The surface this nanobody covers is built from several stretches of its target, an ArsR family transcriptional regulator from the DPANN group. One helix presents Ile83, Glu84, Trp87, Ile90, Glu91 and Ile94, mixing greasy and acidic side chains. Nearby lie the segment from Asp19 to Glu26, where another helix runs into a loop, and the N-terminal residues Met1 to Phe5.

Target sequence: MKSLFLKKQGTTPRNKVLDFLITYQELDYSLKEIAKLSGAGYSTIKILIKKLVKDRWVAPTRKISKIILYKLNVNNPEVKKFIEFYWEVIENEIQGREKVPVKDDFKSSSMKGLAVSAREV

Starting nanobody: QVQLVESGGGLVQPGGSLRLSCAASGFTLSTYLLNWYRQVPGQGLEWVTSIYSNGGTRYADSVKGRFTVSRDNPKSTVSLQMNSLKPEDTGVYYCMAIQSYPSFTTHWGQGTQVTVSS

Here is the predicted structure of the unmutated complex.
């Protein structure tokens, strides 16, 4: 299944990168790693990361040889609010699904026949 | 194989405390958003609390100040300390793990019953 955040907010390169960086916010990454792991094109990532650094959403952290590593700037108040929004999007979508798991030998969790869900307004 | 198993539920008097535990296996807990949900009879699932991969927490208004969520990544567990329990806290409590990247994946535990009654 595609990322729920991307499904709801669109699969733009910016959303792909932020989806990845928020999930793995504890580490820093090279541009090549961000492109590979986010699924956005490398040339797009080069332009996007420059903009995110200018906007203080991403920060350079260290340089290993000639490679600069980048990290989500979780101290930026805009980023903090966006992370809250990010998880709220995901939680609201799950709330709309309201699935109760059953014992099942399927590889992914699924509800057997009847989902215990209440569609509350 | 991914699995979440809740434990620690039971019968407790109003004002009492319980500590729920959720043991994870088959995945790296540290990159997941962990949640507790509860199912009250006759109602849908209610979100109770979340603990982010970076340790940040959020609580439903109905449990703020009474419940504390924590995670222990080396032990692959998430816990819910429930204090000052009320009859309206009665329900089946589910542990749930979310990963959005690279694809949306959810894992649910089987649930553990909490009953707050005299």

All structures and binding effects here are model predictions, and experiments might show something different. Each variant is made from the running best, initially the starting nanobody.

## Variant 1: Y52M

This mutation replaces Tyr52 in the binder's CDR2 loop. Its contacts are unknown, because the starting design cannot be placed reliably. For the Y52M variant, we'd expect stronger binding, and it becomes the running best. Met52 lies against target Glu84 and Trp87, where a flexible chain may fit better than a rigid ring.

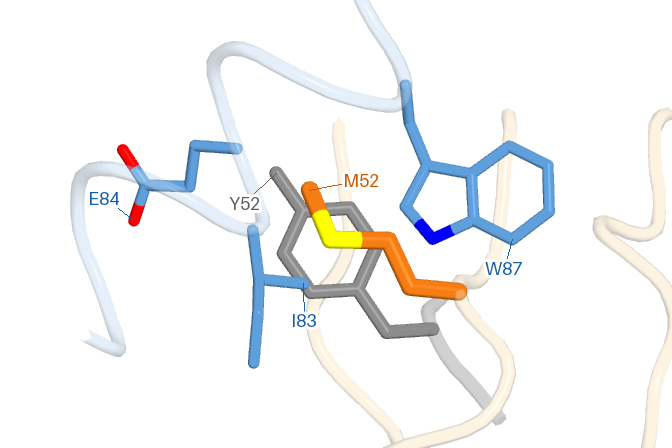
Y52M beside target Ile83, Glu84 and Trp87, with the old side chain gray, the new one orange and target residues blue. Here and below, any dashes link polar atoms that lie close in one sampled model; the description keeps to bonds found in a majority of the models.

## Variant 2: N54F

Binder Asn54, also in CDR2, only grazes target Gln25 and Ile83. The N54F variant is predicted to gain affinity and is carried forward. The binder shifts, and Phe54 rests on target Gln25 and Glu26. Polar side chains have carbon stems, which the ring plausibly covers.

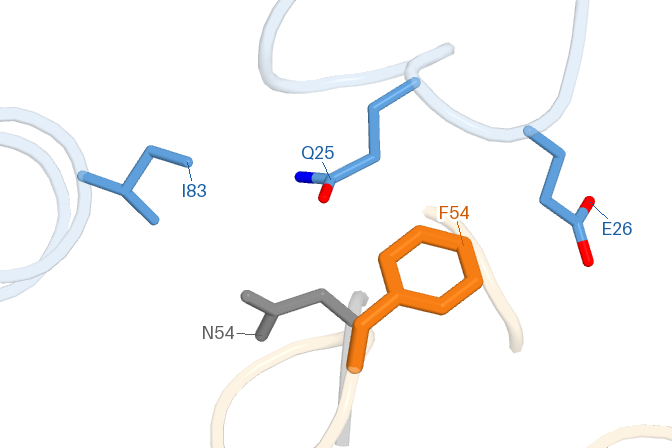
N54F with target Gln25, Glu26 and Ile83.

## Variant 3: S100G

In CDR3, binder Ser100 hydrogen-bonds to the target's Ser3 and the backbone of its Leu4 and Phe5, and touches its Ile90. From what the model says, S100G likely diminishes binding greatly, so serine stays. No reliable placement remains. Glycine removes the hydroxyl and loosens the backbone, and either could unseat the loop.

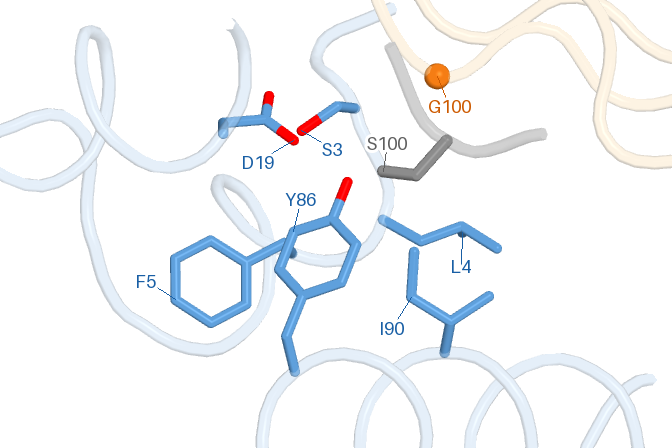
S100G with target Ser3, Leu4, Phe5 and Ile90.

## Variant 4: Y32F

Binder Tyr32, in CDR1, makes only glancing contact with target Trp87. For Y32F, we'd expect binding to be much weaker than the running best's, and it is dropped. The model finds no convincing arrangement, and the contacts do not explain why this hydroxyl matters.

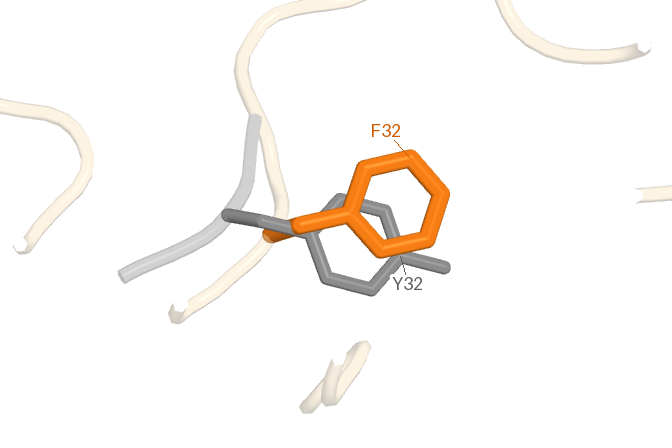
Y32F, with no target residue close enough to draw.

## Variant 5: M52Y and T106I

Binder Met52 sits against target Glu84 and Trp87, while Thr106 in CDR3 brushes target Ile94. The double variant is predicted to lose affinity and is set aside. Tyr52 keeps methionine's partners, and Ile106 remains peripheral. The binder moves, gaining hydrogen bonds to target Gln25 but losing those to target Glu91 and Lys2. Variant 1 makes tyrosine a suspect, though this pair does not separate the two mutations.

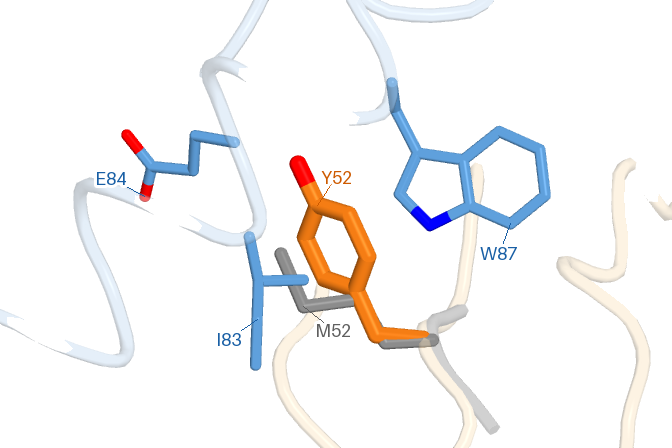
M52Y with target Ile83, Glu84 and Trp87, the old binder laid onto the new pose.

## Variant 6: Y101V

Binder Tyr101, in CDR3, nestles among target Asp19, Phe20, Thr23 and Tyr24 and hydrogen-bonds to the backbone of target Leu37. The model suggests Y101V sharply diminishes binding, so it is not kept. The binder's position becomes uncertain; valine is probably too short to fill the ring's space.

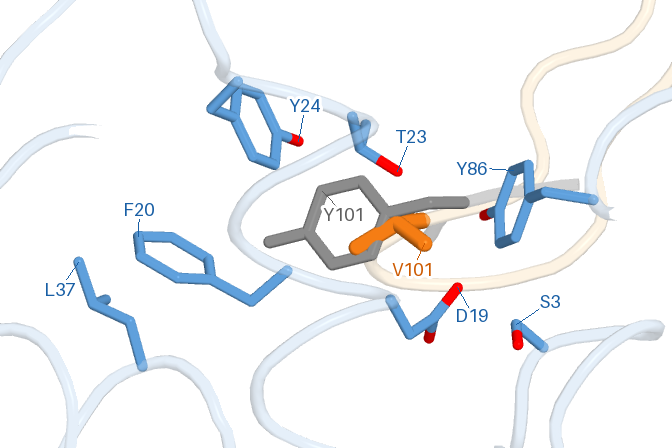
Y101V with target Asp19, Phe20, Thr23, Tyr24 and Leu37.

## Variant 7: F54G

Binder Phe54 covers target Gln25 and Glu26. For F54G, we'd expect far weaker binding, and the running best stands. The binder shifts, with Gly54 scarcely reaching target Gln25. Lost packing and a floppier CDR2 may both contribute.

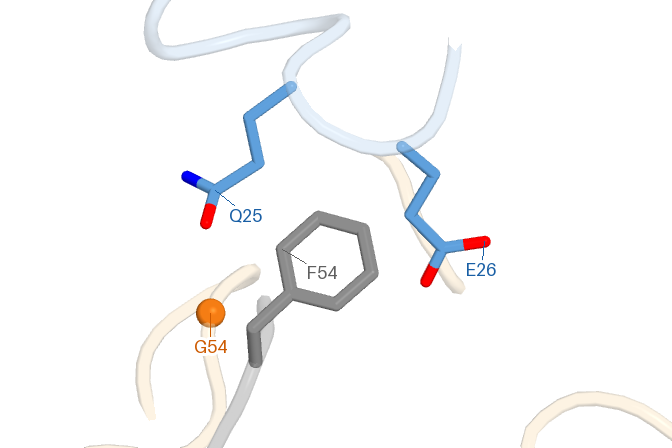
F54G with target Gln25 and Glu26.

## Variant 8: S53N

Binder Ser53, in CDR2, lightly touches target Gln25 and Trp87. The S53N variant is predicted to gain affinity and becomes the running best. Asn53 hydrogen-bonds to the target's Ile22 backbone and to its Trp87, also leaning on that ring. As the binder resettles, its Asn35 bonds to target Glu91. The longer amide side chain seems to bridge two parts of the site that serine cannot span.

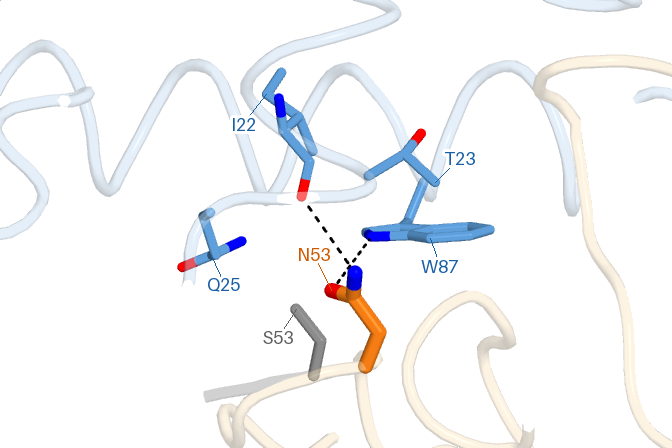
S53N with target Ile22, Thr23, Gln25 and Trp87.

## Variant 9: Y101E

Binder Tyr101 still contacts target Asp19, Phe20, Thr23, Tyr24 and Leu37. According to the model, Y101E likely weakens binding severely, and it is discarded. No dependable complex emerges. Glutamate gives up the ring and would put a negative charge near target Asp19, both plausible costs.

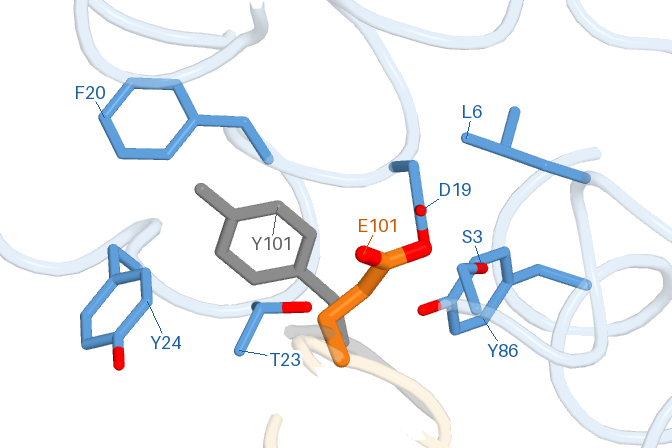
Y101E laid onto the earlier design's pose, with target Asp19, Phe20, Thr23 and Tyr24.

## Variant 10: F104L

Binder Phe104, in CDR3, lies against target Leu4 and Ile94 and shares a backbone hydrogen bond with target Lys2. For F104L, we'd expect binding on par with the running best, which stays unchanged. Leu104 keeps both greasy partners, so an aromatic ring appears unnecessary here. The backbone bond disappears, while binder Asn53 gains a hydrogen bond to target Gln25.

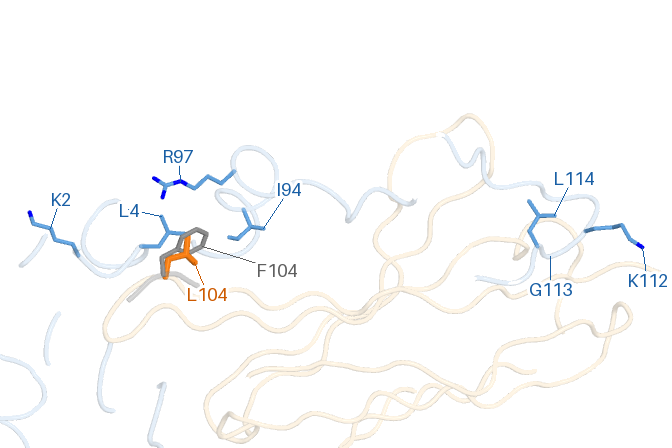
F104L with target Lys2, Leu4 and Ile94.

## Variant 11: Y101F and F104L

Binder Tyr101 combines ring packing with a bond to the target's Leu37 backbone, and binder Phe104 contacts target Lys2, Leu4 and Ile94. This variant is predicted to keep about the same affinity and is not adopted. Both new side chains retain the packing, but neither position keeps its hydrogen bond. The binder shifts and gains contacts, including a salt bridge from its Arg58 to target Glu91. The ring at 101 probably matters more than the hydroxyl, although those gains could mask a cost.

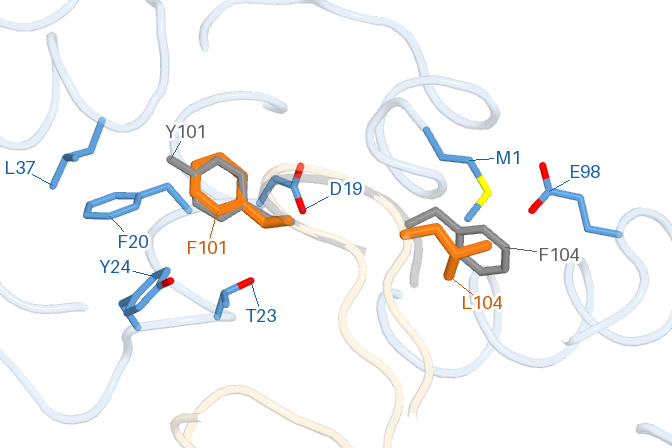
Y101F and F104L with target Met1, Asp19, Phe20, Thr23, Tyr24 and Leu37.

## Variant 12: S30W and L33F

In CDR1, binder Ser30 skims target Thr23, and binder Leu33 rests on target Trp87 and Glu91. The model indicates that this pair greatly diminishes binding, so neither is kept. Trp30 reaches target Tyr24, Glu26 and Leu27, and Phe33 meets target Tyr86, Trp87 and Ile90. However, binder Asn35 loses its bond to target Glu91, and binder Asn53 its packing against target Trp87. The added bulk may push the binder out of register.

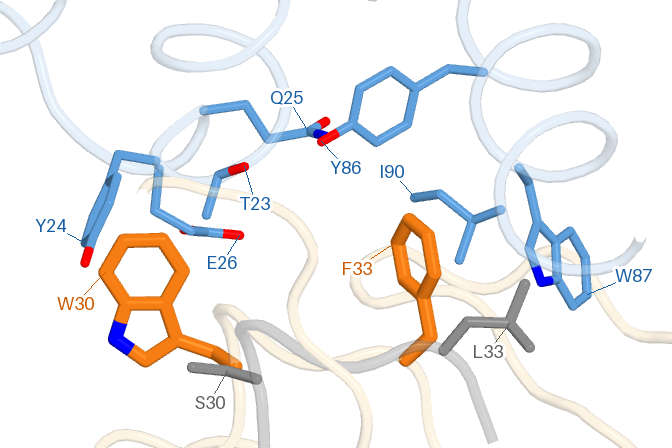
S30W and L33F with target Tyr24, Glu26, Tyr86, Trp87 and Ile90.

## Variant 13: L33I and S50N

Binder Leu33 touches target Trp87 and Glu91, and Ser50 in CDR2 hydrogen-bonds to that same glutamate. For this pair, we'd expect much weaker binding, and it is dropped. The binder can no longer be placed with confidence. Isoleucine's earlier branch or asparagine's extra length might disturb the fit against the helix, but their effects cannot be separated.

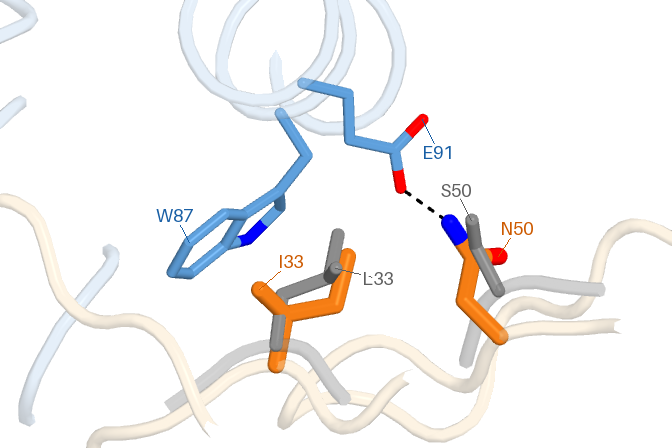
L33I and S50N with target Trp87 and Glu91.

## Variant 14: L33F

Here binder Leu33, against target Trp87 and Glu91, changes alone. The L33F variant is predicted to lose affinity, so leucine stays. Phe33 contacts target Trp87 and Ile90, and the shifted binder loses the same Asn35 and Asn53 contacts as in variant 12. The ring alone therefore seems enough to disrupt them, with S30W probably deepening the earlier loss.

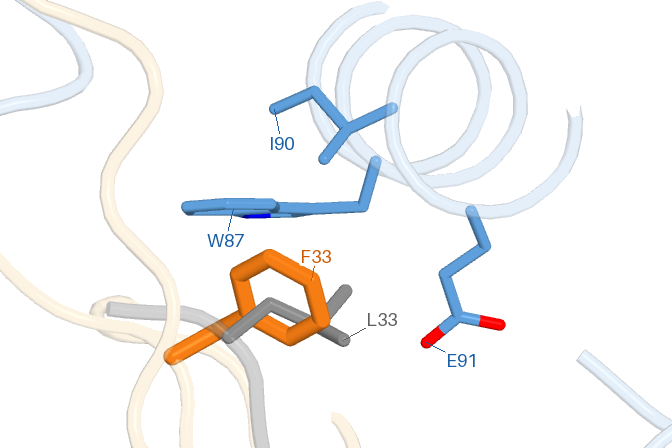
L33F with target Trp87, Ile90 and Glu91.

## Variant 15: N35V and Q99R

Binder Asn35, in CDR1, hydrogen-bonds to target Glu91, while Gln99 in CDR3 has no consistent partner. From what the model says, the pair likely enhances binding, and both are carried forward. Val35 only grazes target Glu91, but Arg99 hydrogen-bonds to target Tyr24. With a shift in position, binder Asn53 bonds to target Gln25 and binder Tyr101 presses against target Leu37. These gains may outweigh the lost bond, though neither mutation can be credited alone.

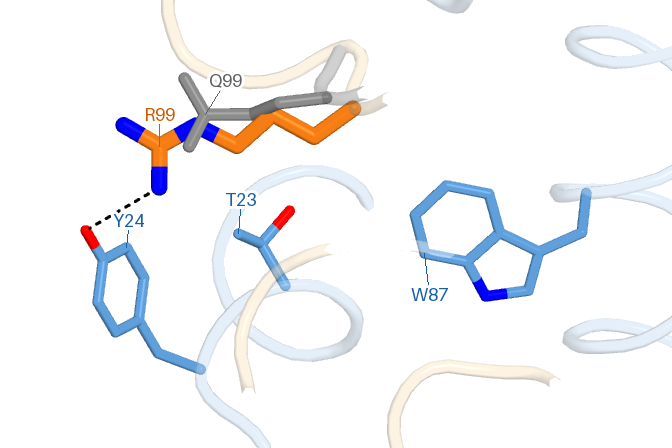
Q99R with target Thr23, Tyr24 and Trp87.

## Variant 16: F54N

Binder Phe54, lying on target Gln25 and Glu26, reverts to asparagine. For F54N, we'd expect binding similar to the running best's, and phenylalanine stays. Asn54 just brushes target Gln25 and Ile83, while a shift brings binder Phe104 onto target Met1. The ring that helped in variant 2 may matter less now that neighboring Asn53 anchors CDR2.

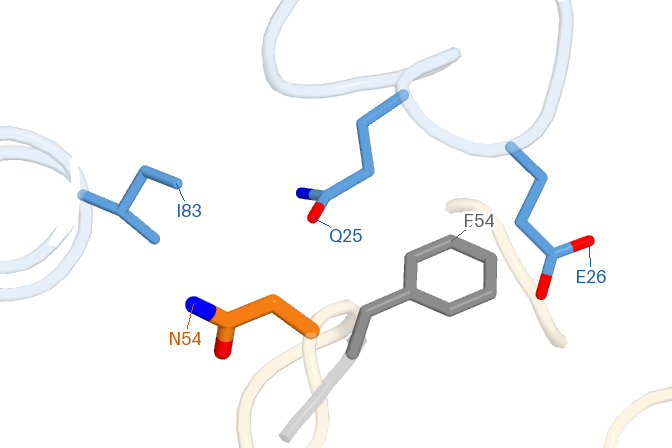
F54N with target Gln25, Glu26 and Ile83.

## What the predictions favor

The best design overall is variant 15, which carries N35V, Y52M, S53N, N54F and Q99R. It has a confidently modelled interface and is predicted to bind far better than the start.

Final sequence: QVQLVESGGGLVQPGGSLRLSCAASGFTLSTYLLVWYRQVPGQGLEWVTSIMNFGGTRYADSVKGRFTVSRDNPKSTVSLQMNSLKPEDTGVYYCMAIRSYPSFTTHWGQGTQVTVSS

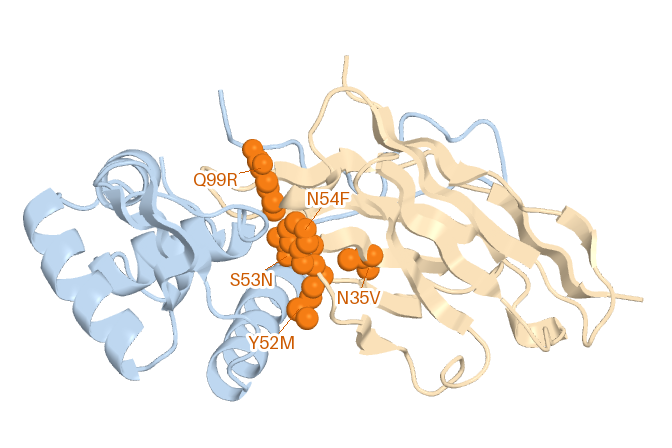
The whole final complex, target pale blue and binder pale orange, with side chains that differ from the start as orange spheres.

Around target Trp87, the predictions favor medium-sized hydrophobic side chains, the binder's Leu33 and Met52, over aromatic rings. They also favor an amide at binder position 53, linking that tryptophan to the target's Ile22 to Gln25 stretch. In the final model, target Glu91 takes a hydrogen bond from binder Ser50 and a salt bridge from binder Arg58.

In CDR3, the predictions favor serine at 100 against the target's N-terminus, an aromatic ring at 101 beside target Phe20 and Tyr24, and either phenylalanine or leucine at 104 against target Leu4 and Ile94. Binder Val35 and Arg99 are supported only as a pair, and position 54 accepts phenylalanine or asparagine in the final setting.

The binder changes they disfavor are glycine at 54 or 100, valine or glutamate at 101, added bulk at 30 and 33, the L33I and S50N combination, and removal of the Tyr32 hydroxyl.